Mutations in a minibinder against a putative phage head-tail adaptor

The target was a putative phage head-tail adaptor from Peptostreptococcus.

Target sequence: MKRLDDVIELLQVEITSDKELNQIKKHKSAEVFCKVDSVSRGEIYNAAITGLRPTYTITMNEFEYSGESEIKYNGQLYSVLRTYKKDDYIELTVGGKLGKID

Starting binder sequence: GDEDDEDDDDARRRRRRRRLEKAMDNSEKKFYQKIDELRKMLAKGEGDPAEVERRKQWLREWMKDVQPRIARAIRAIDQ

This is the structural model for those sequences.
Amino acid sequence: MKRLDDVIELLQVEITSDKELNQIKKHKSAEVFCKVDSVSRGEIYNAAITGLRPTYTITMNEFEYSGESEIKYNGQLYSVLRTYKKDDYIELTVGGKLGKID
Amino acid sequence: GDEDDEDDDDARRRRRRRRLEKAMDNSEKKFYQKIDELRKMLAKGEGDPAEVERRKQWLREWMKDVQPRIARAIRAIDQ
């Protein structure tokens, strides 16, 4: 069983409507245990074609992932670029040019 | 100086403690939800029963392993 000694926030986009106001896009977060590693050189080469720069590979329990497209780590926003399920874990490759997406 | 550094370190320790506590609370909620989901799948005859049972056992072992590690980490922060 892997040691998941770090924490990220998984961000879910909620679109809500205040009764008096316009629709609002919100992020709802959930802290989850994970392991954070730097991406490999192979990942960096592959990503150069897409124009998005992967930064981390994040391993977490598959049962806690619901398909979130954004995460927060150390106060910085990242997009989930791809996922890879292996056994009872899921690996998220995350990155991006900007910290936050509206 | 040094006192400013220690106050900053205290704030970092409190933030880490809070993150660990929230992560444990979230994991417990997801654990019970997933266990219940798998039990319902077995009762309905959905999925491969052997794989569903294996996954239930893995989740129980994960929860048993994580709780004491996180409790020790939180106590270490409070020292």
């Amino acid at each position: 069983m892997k040691r998941l000694d770090d924490v990220i926030e998984l961000l879910q986009v909620e679109i809500t409507s205040d009764k008096e106001l316009n629709q609002i896009k919100k992020h709802k977060s959930a802290e989850v245990f994970c392991k954070v590693d730097s991406v490999s050189r192979g990942e960096i080469y592959n990503a150069a074609i897409t124009g998005l720069r992967p930064t981390y590979t994040i391993t977490m329990n598959e049962f806690e992932y619901s398909g979130e497209s954004e995460i927060k780590y150390n106060g910085q926003l990242y997009s989930v670029l791809r996922t890879y399920k292996k056994d009872d874990y899921i690996e998220l490759t995350v990155g991006g040019k900007l910290g936050k997406i509206d | 100086g040094d006192e400013d550094d220690e106050d900053d370190d205290d704030a970092r320790r409190r933030r880490r403690r809070r993150r660990l506590e929230k992560a444990m609370d979230n994991s417990e909620k997801k654990f019970y939800q997933k266990i219940d989901e798998l039990r319902k799948m077995l009762a309905k005859g959905e999925g491969d029963p052997a794989e569903v049972e294996r996954r239930k056992q893995w989740l129980r072992e994960w929860m048993k392993d994580v709780q004491p590690r996180i409790a020790r980490a939180i106590r270490a922060i409070d020292q």

All structures and outcomes below were computed, and none was measured in an assay.

(1) The first mutant, F31L with E61I, was predicted to weaken binding greatly relative to the starting design, which remained the template. Binder Phe31 in helix 1 had only grazed target Phe63, as had Glu61 in helix 2 with target Met1. The mutant could not be placed reliably on the target, an effect these marginal contacts did not explain.

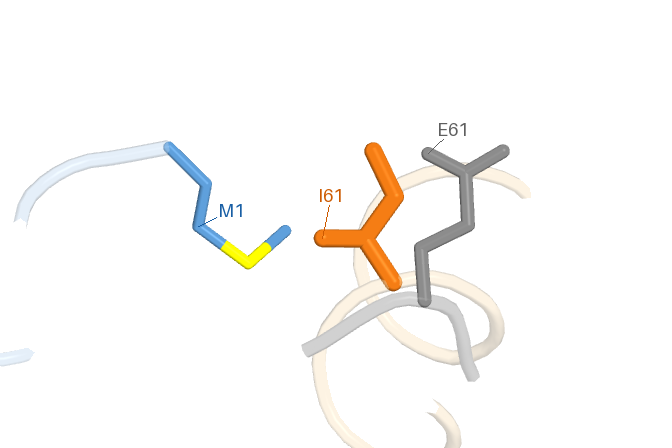
E61I overlaid on the template pose near target Met1, with the old side chain gray, the new one orange and target residues blue. In every panel, a dashed line is a polar contact in that particular model; the description keeps to bonds found in a majority of the models.

(2) R19H and R55N together were predicted to destabilize the complex severely, leaving no dependable pose. Binder Arg19 had brushed target Val7 and Glu31, while Arg55 had formed salt bridges with target Glu62 and Asp88, despite the nearby like charge of Lys85. A short, neutral asparagine cannot form such ion pairs, which may have contributed.

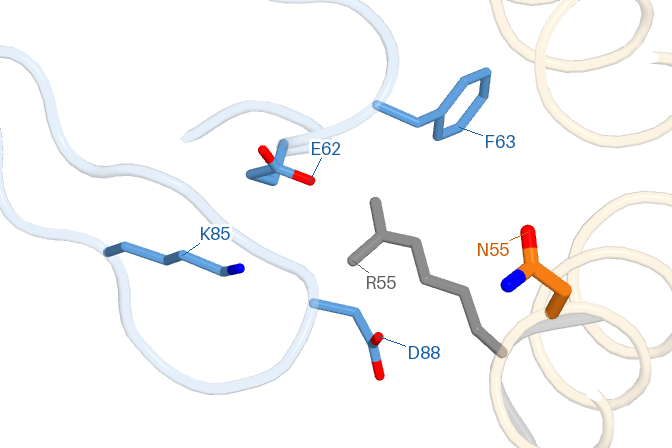
R55N overlaid on the template pose, with target Glu62, Phe63, Lys85 and Asp88.

(3) For A23D with R69Y, the prediction was much weaker binding and an uncertain pose. Binder Ala23 had rested against the target's strand residues Val7, Glu31, Val32 and Phe33, where aspartate would probably be crowded and repelled by Glu31. Binder Arg69 had lain near target Arg3 and paired with Asp5, a salt bridge unavailable to tyrosine. Either mutation could have been responsible.

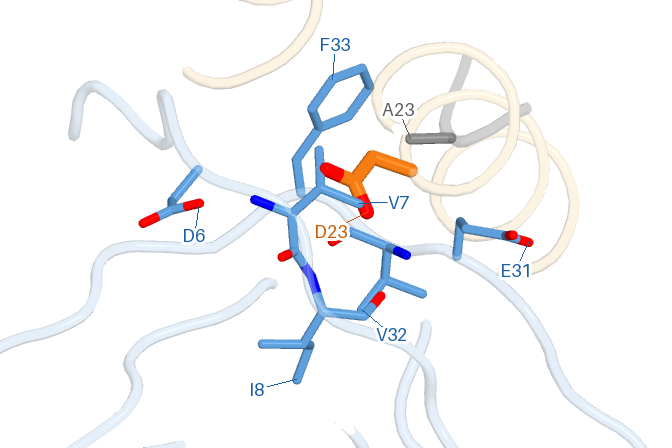
A23D overlaid on the template pose, among target Asp6, Val7, Ile8, Glu31, Val32 and Phe33.

(4) Combining K30L with F31Q was predicted to destabilize the complex greatly, and no binding mode emerged clearly. Binder Lys30 had lain against target Phe63 and Glu64 while hydrogen bonding to Ser66. Leucine offers a nonpolar surface but no side-chain donor. Glutamine also removed the binder ring that skimmed target Phe63, so the two effects could not be separated.

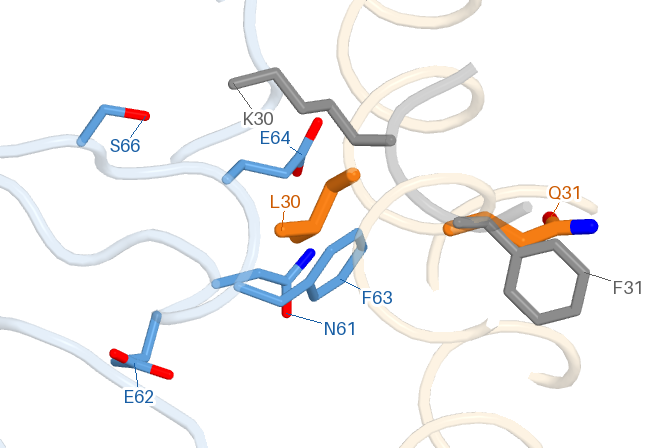
K30L and F31Q overlaid on the template pose, beside target Asn61, Glu62, Phe63, Glu64 and Ser66.

(5) A large predicted loss of binding followed A23E with F31Y, again without a trustworthy pose. Tyrosine only added a hydroxyl to the binder's peripheral Phe31. Glutamate replaced the small methyl group facing target Val7 and Phe33 with a long acidic chain, and seemed the likelier cause.

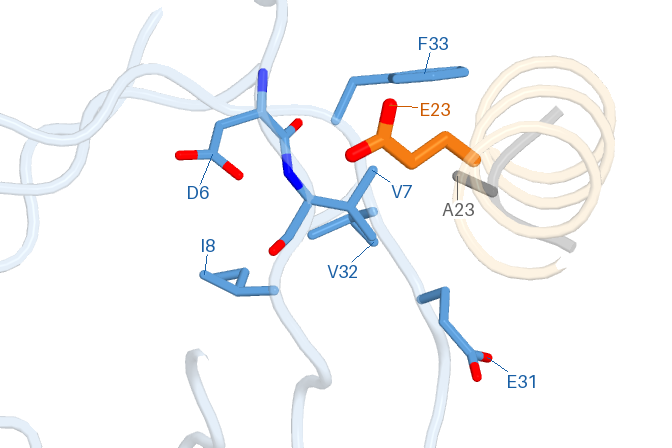
A23E overlaid on the template pose, among target Asp6, Val7, Ile8, Glu31, Val32 and Phe33.

(6) The mutant carrying R55G and E61F was predicted to bind far more weakly, and its position was unresolved. Glycine removed the side chain that paired with target Glu62 and Asp88, and it also tends to loosen helices. A contribution from the new phenylalanine, at a binder position that had scarcely reached target Met1, could not be excluded.

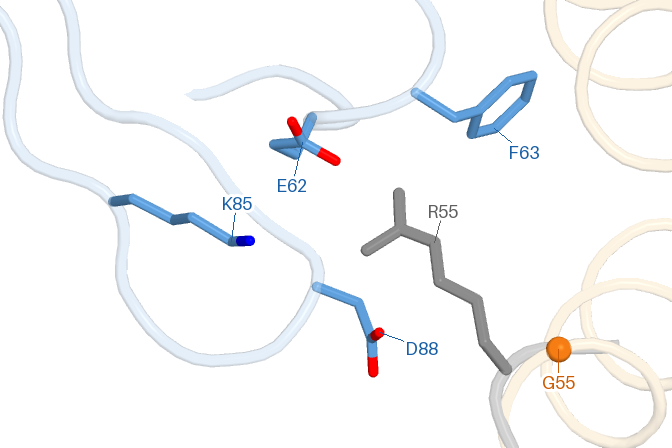
R55G overlaid on the template pose, with target Glu62, Phe63, Lys85 and Asp88.

(7) R19L with W58F was predicted to strengthen binding greatly, and this mutant became the template. Binder Leu19 settled against target Val7, which arginine had only brushed. Binder Phe58 kept tryptophan's contacts with target Met1, Phe63, Asp88 and Tyr89 and added Asn61. Elsewhere on the binder, Trp62 gained target Leu4 and Phe33, Arg16 formed a salt bridge with target Asp6, and Asn26 lost contact with target Ala30. A nonpolar partner for Val7 and a smaller ring may have let the helices seat more closely, but neither mutation was tested alone.

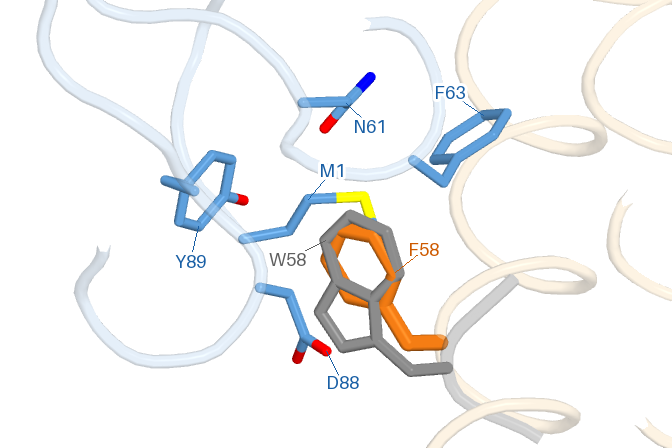
W58F with target Met1, Asn61, Phe63, Asp88 and Tyr89.

(8) L59V and M63F, both in helix 2, were predicted to destabilize the complex relative to the new template. Binder Val59 still touched target Phe63, as leucine had, and neither residue at binder position 63 contacted the target consistently. The contacts thus gave no explanation, although valine is shorter and less suited to a helix.

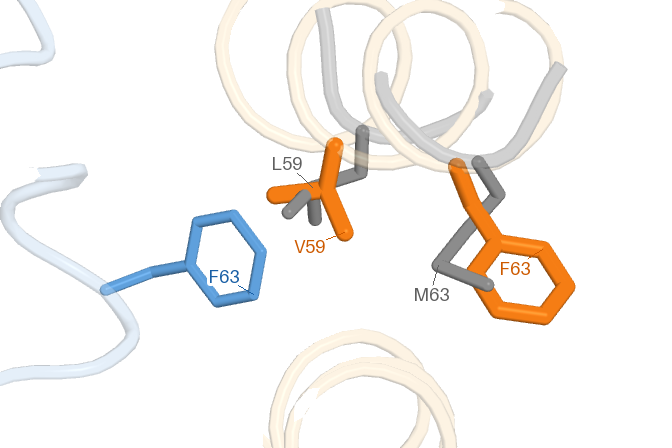
L59V and M63F near target Phe63.

(9) Pairing A23E with K30M was predicted to weaken binding severely, with no well-defined pose. Methionine is long like binder Lys30 but lacks the amine to hydrogen bond with target Ser66. Acids at binder position 23 had now accompanied large predicted losses with different partner mutations, suggesting that the surface around target Val7 and Phe33 disfavored them.

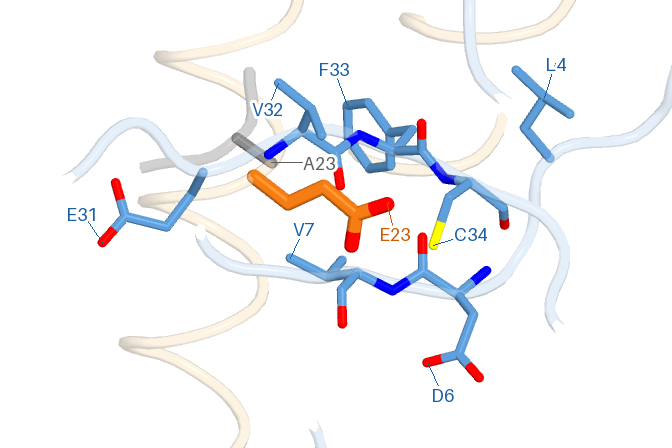
A23E overlaid on the template pose, among target Leu4, Asp6, Val7, Glu31, Val32, Phe33 and Cys34.

(10) F31T with F58E was predicted to destabilize the complex substantially. Binder Thr31 made firmer contact with target Phe63 than phenylalanine had. Binder Glu58, however, retained only target Met1 from the ring's contacts and brought a negative charge close to Asp88. The binder also lost the Lys30 hydrogen bond to target Ser66 and the Trp62 contact with target Asn61. Lost aromatic packing and charge repulsion were the most plausible causes.

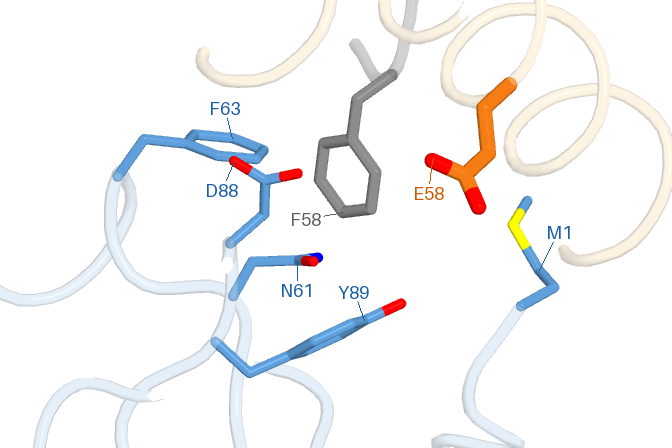
F58E with target Met1, Asn61, Phe63, Asp88 and Tyr89.

(11) With N26R and F58M, predicted binding fell sharply and the pose became unreliable. Binder Asn26 had lain against target Glu31 and hydrogen bonded to its backbone, a short-range interaction that arginine might overshoot. Methionine kept binder position 58 nonpolar but lacked a flat ring to set against target Met1, Phe63 and Tyr89. Either change might have mattered.

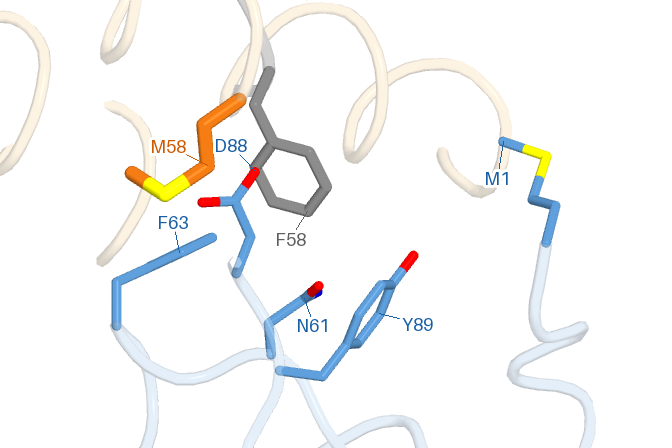
F58M with target Met1, Asn61, Phe63, Asp88 and Tyr89.

(12) The helix 1 mutations R15H and K34F were predicted to weaken binding. Binder His15 just reached target Glu9, where arginine had made no lasting contact, and binder Phe34 lay against target Phe63 as lysine had. These contacts did not account for the result, though removing positive charge may have reduced attraction to the acidic target surface.

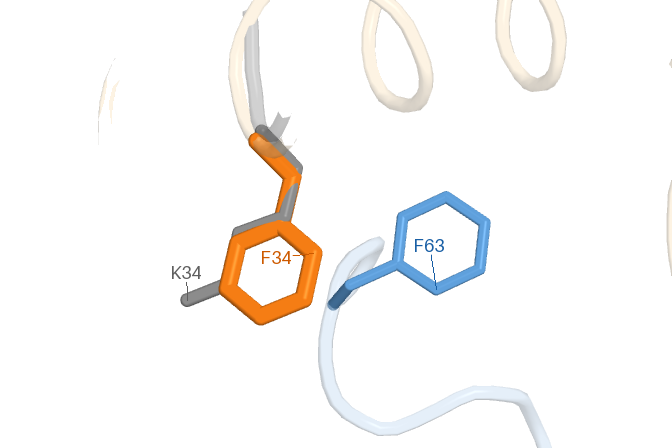
K34F beside target Phe63.

(13) S27D with R69A gave a complex predicted to be far less stable, with no credible pose. Binder Ser27 had hydrogen bonded to target Glu64, which aspartate would be expected to repel. In this template, binder Arg69 lay against target Arg3 despite their like charges, hydrogen bonded to the Leu4 backbone and paired with Asp5. Alanine could supply neither polar interaction, so both mutations were plausible causes.

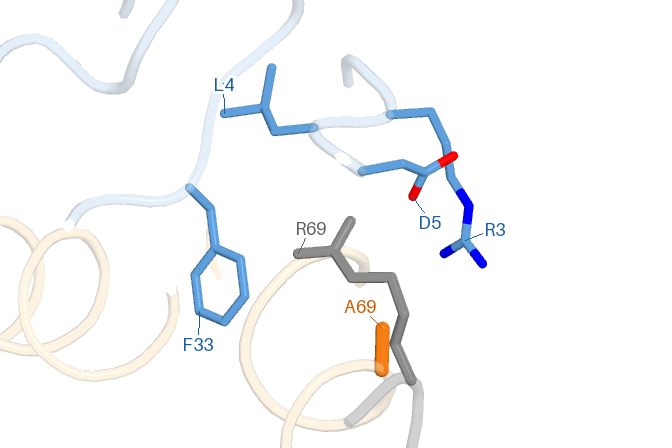
R69A overlaid on the template pose, with target Arg3, Leu4, Asp5 and Phe33.

(14) R55N and R69H were jointly predicted to weaken binding greatly, and the binder's placement was again doubtful. The replaced arginines had formed salt bridges in this template, Arg55 with target Glu62 and Arg69 with target Asp5. Asparagine and histidine are shorter and largely uncharged, consistent with a need for long cationic side chains on helix 2.

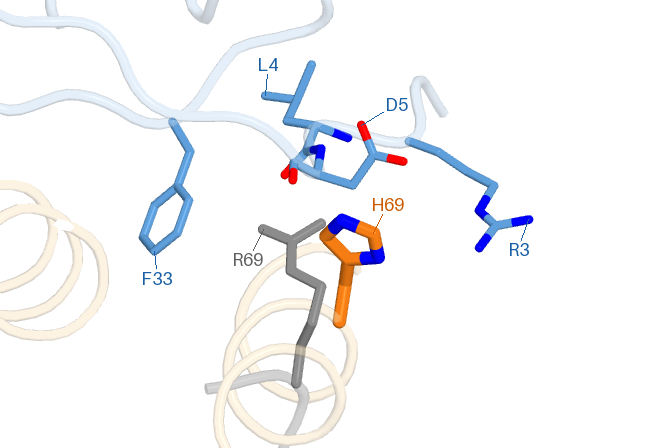
R69H with target Arg3, Leu4, Asp5 and Phe33.

(15) Y32K with V66R was predicted to stabilize the complex, and this mutant became the template. Binder position 32 made no persistent target contact before or after. Binder Arg66 kept valine's contact with target Phe33 while adding a hydrogen bond to the Leu4 backbone and a salt bridge with Asp5. The salt bridge from binder Arg16 to target Asp6 was lost. Arginine's nonpolar stem and charged tip probably suited this boundary between an aromatic ring and a polar loop, although V66R was not tested separately.

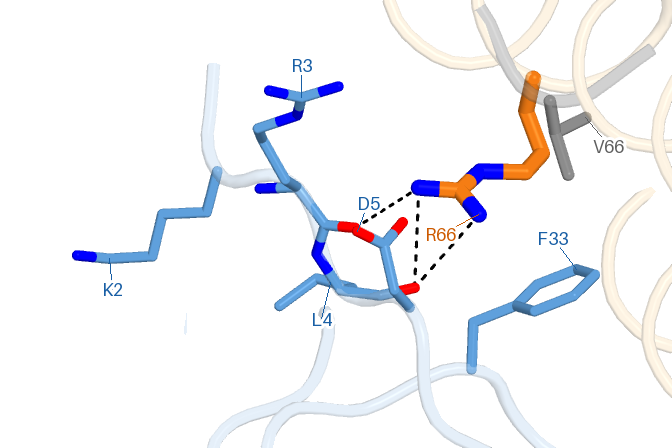
V66R with target Lys2, Arg3, Leu4, Asp5 and Phe33.

(16) K22N with I77V was predicted to destabilize the complex greatly. Binder Asn22 kept lysine's contact with target Glu31 and added a hydrogen bond to it, and binder Leu19 also reached Glu31. Binder position 77 had no regular target contact in either form. The added contacts did not explain the outcome; losing a positive charge near Glu31 or altering the binder's own packing were possibilities.

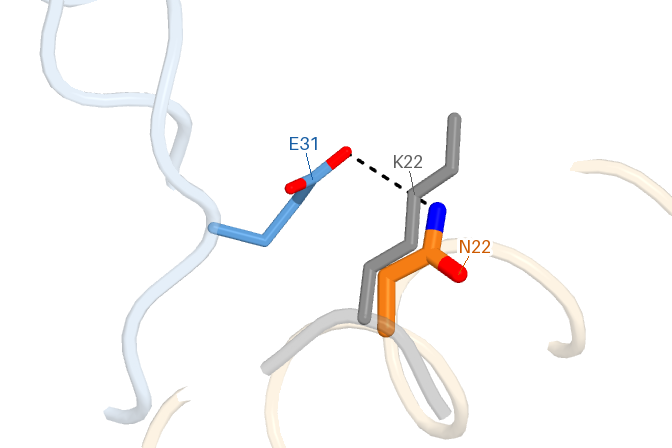
K22N beside target Glu31.

The best design was mutant 15, which carried R19L, Y32K, W58F and V66R and was predicted to bind far more strongly than the starting design.

Final binder sequence: GDEDDEDDDDARRRRRRRLLEKAMDNSEKKFKQKIDELRKMLAKGEGDPAEVERRKQFLREWMKDRQPRIARAIRAIDQ

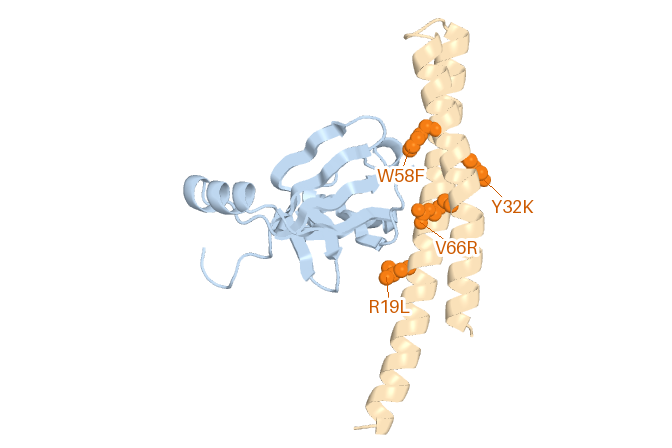
The final complex, with the target pale blue, the binder pale orange and side chains that differ from the start as orange spheres.

Because mutations came in pairs, preferences at single positions remained inferences. The predictions favored nonpolar coverage of the target, with binder Leu19 on Val7, a small Ala23 against Val7 and Phe33, Met24 and Ile70 on Phe33, and Leu59 on Phe63. They also favored aromatic rings in helix 2, with binder Phe58 against target Met1 and Tyr89, and Trp62 spanning target Met1, Leu4, Phe33, Asn61 and Phe63.

Around this core, the predictions favored short hydrogen-bonding binder residues, Asn26 for the target Glu31 backbone and Ser27 for target Glu64. Long cationic side chains suited the rim: binder Lys22 by target Glu31, Lys30 by Glu64 and Ser66, Lys34 by Phe63, Arg54 with Asp88, Arg55 with Glu62, and Arg66 with Asp5. Binder Arg69 was retained but no longer paired with target Asp5 in the final model. The predictions disfavored mutants with acids at binder positions 23, 27 or 58, without a ring at 58, or with neutral replacements at 22, 30, 34, 55 or 69.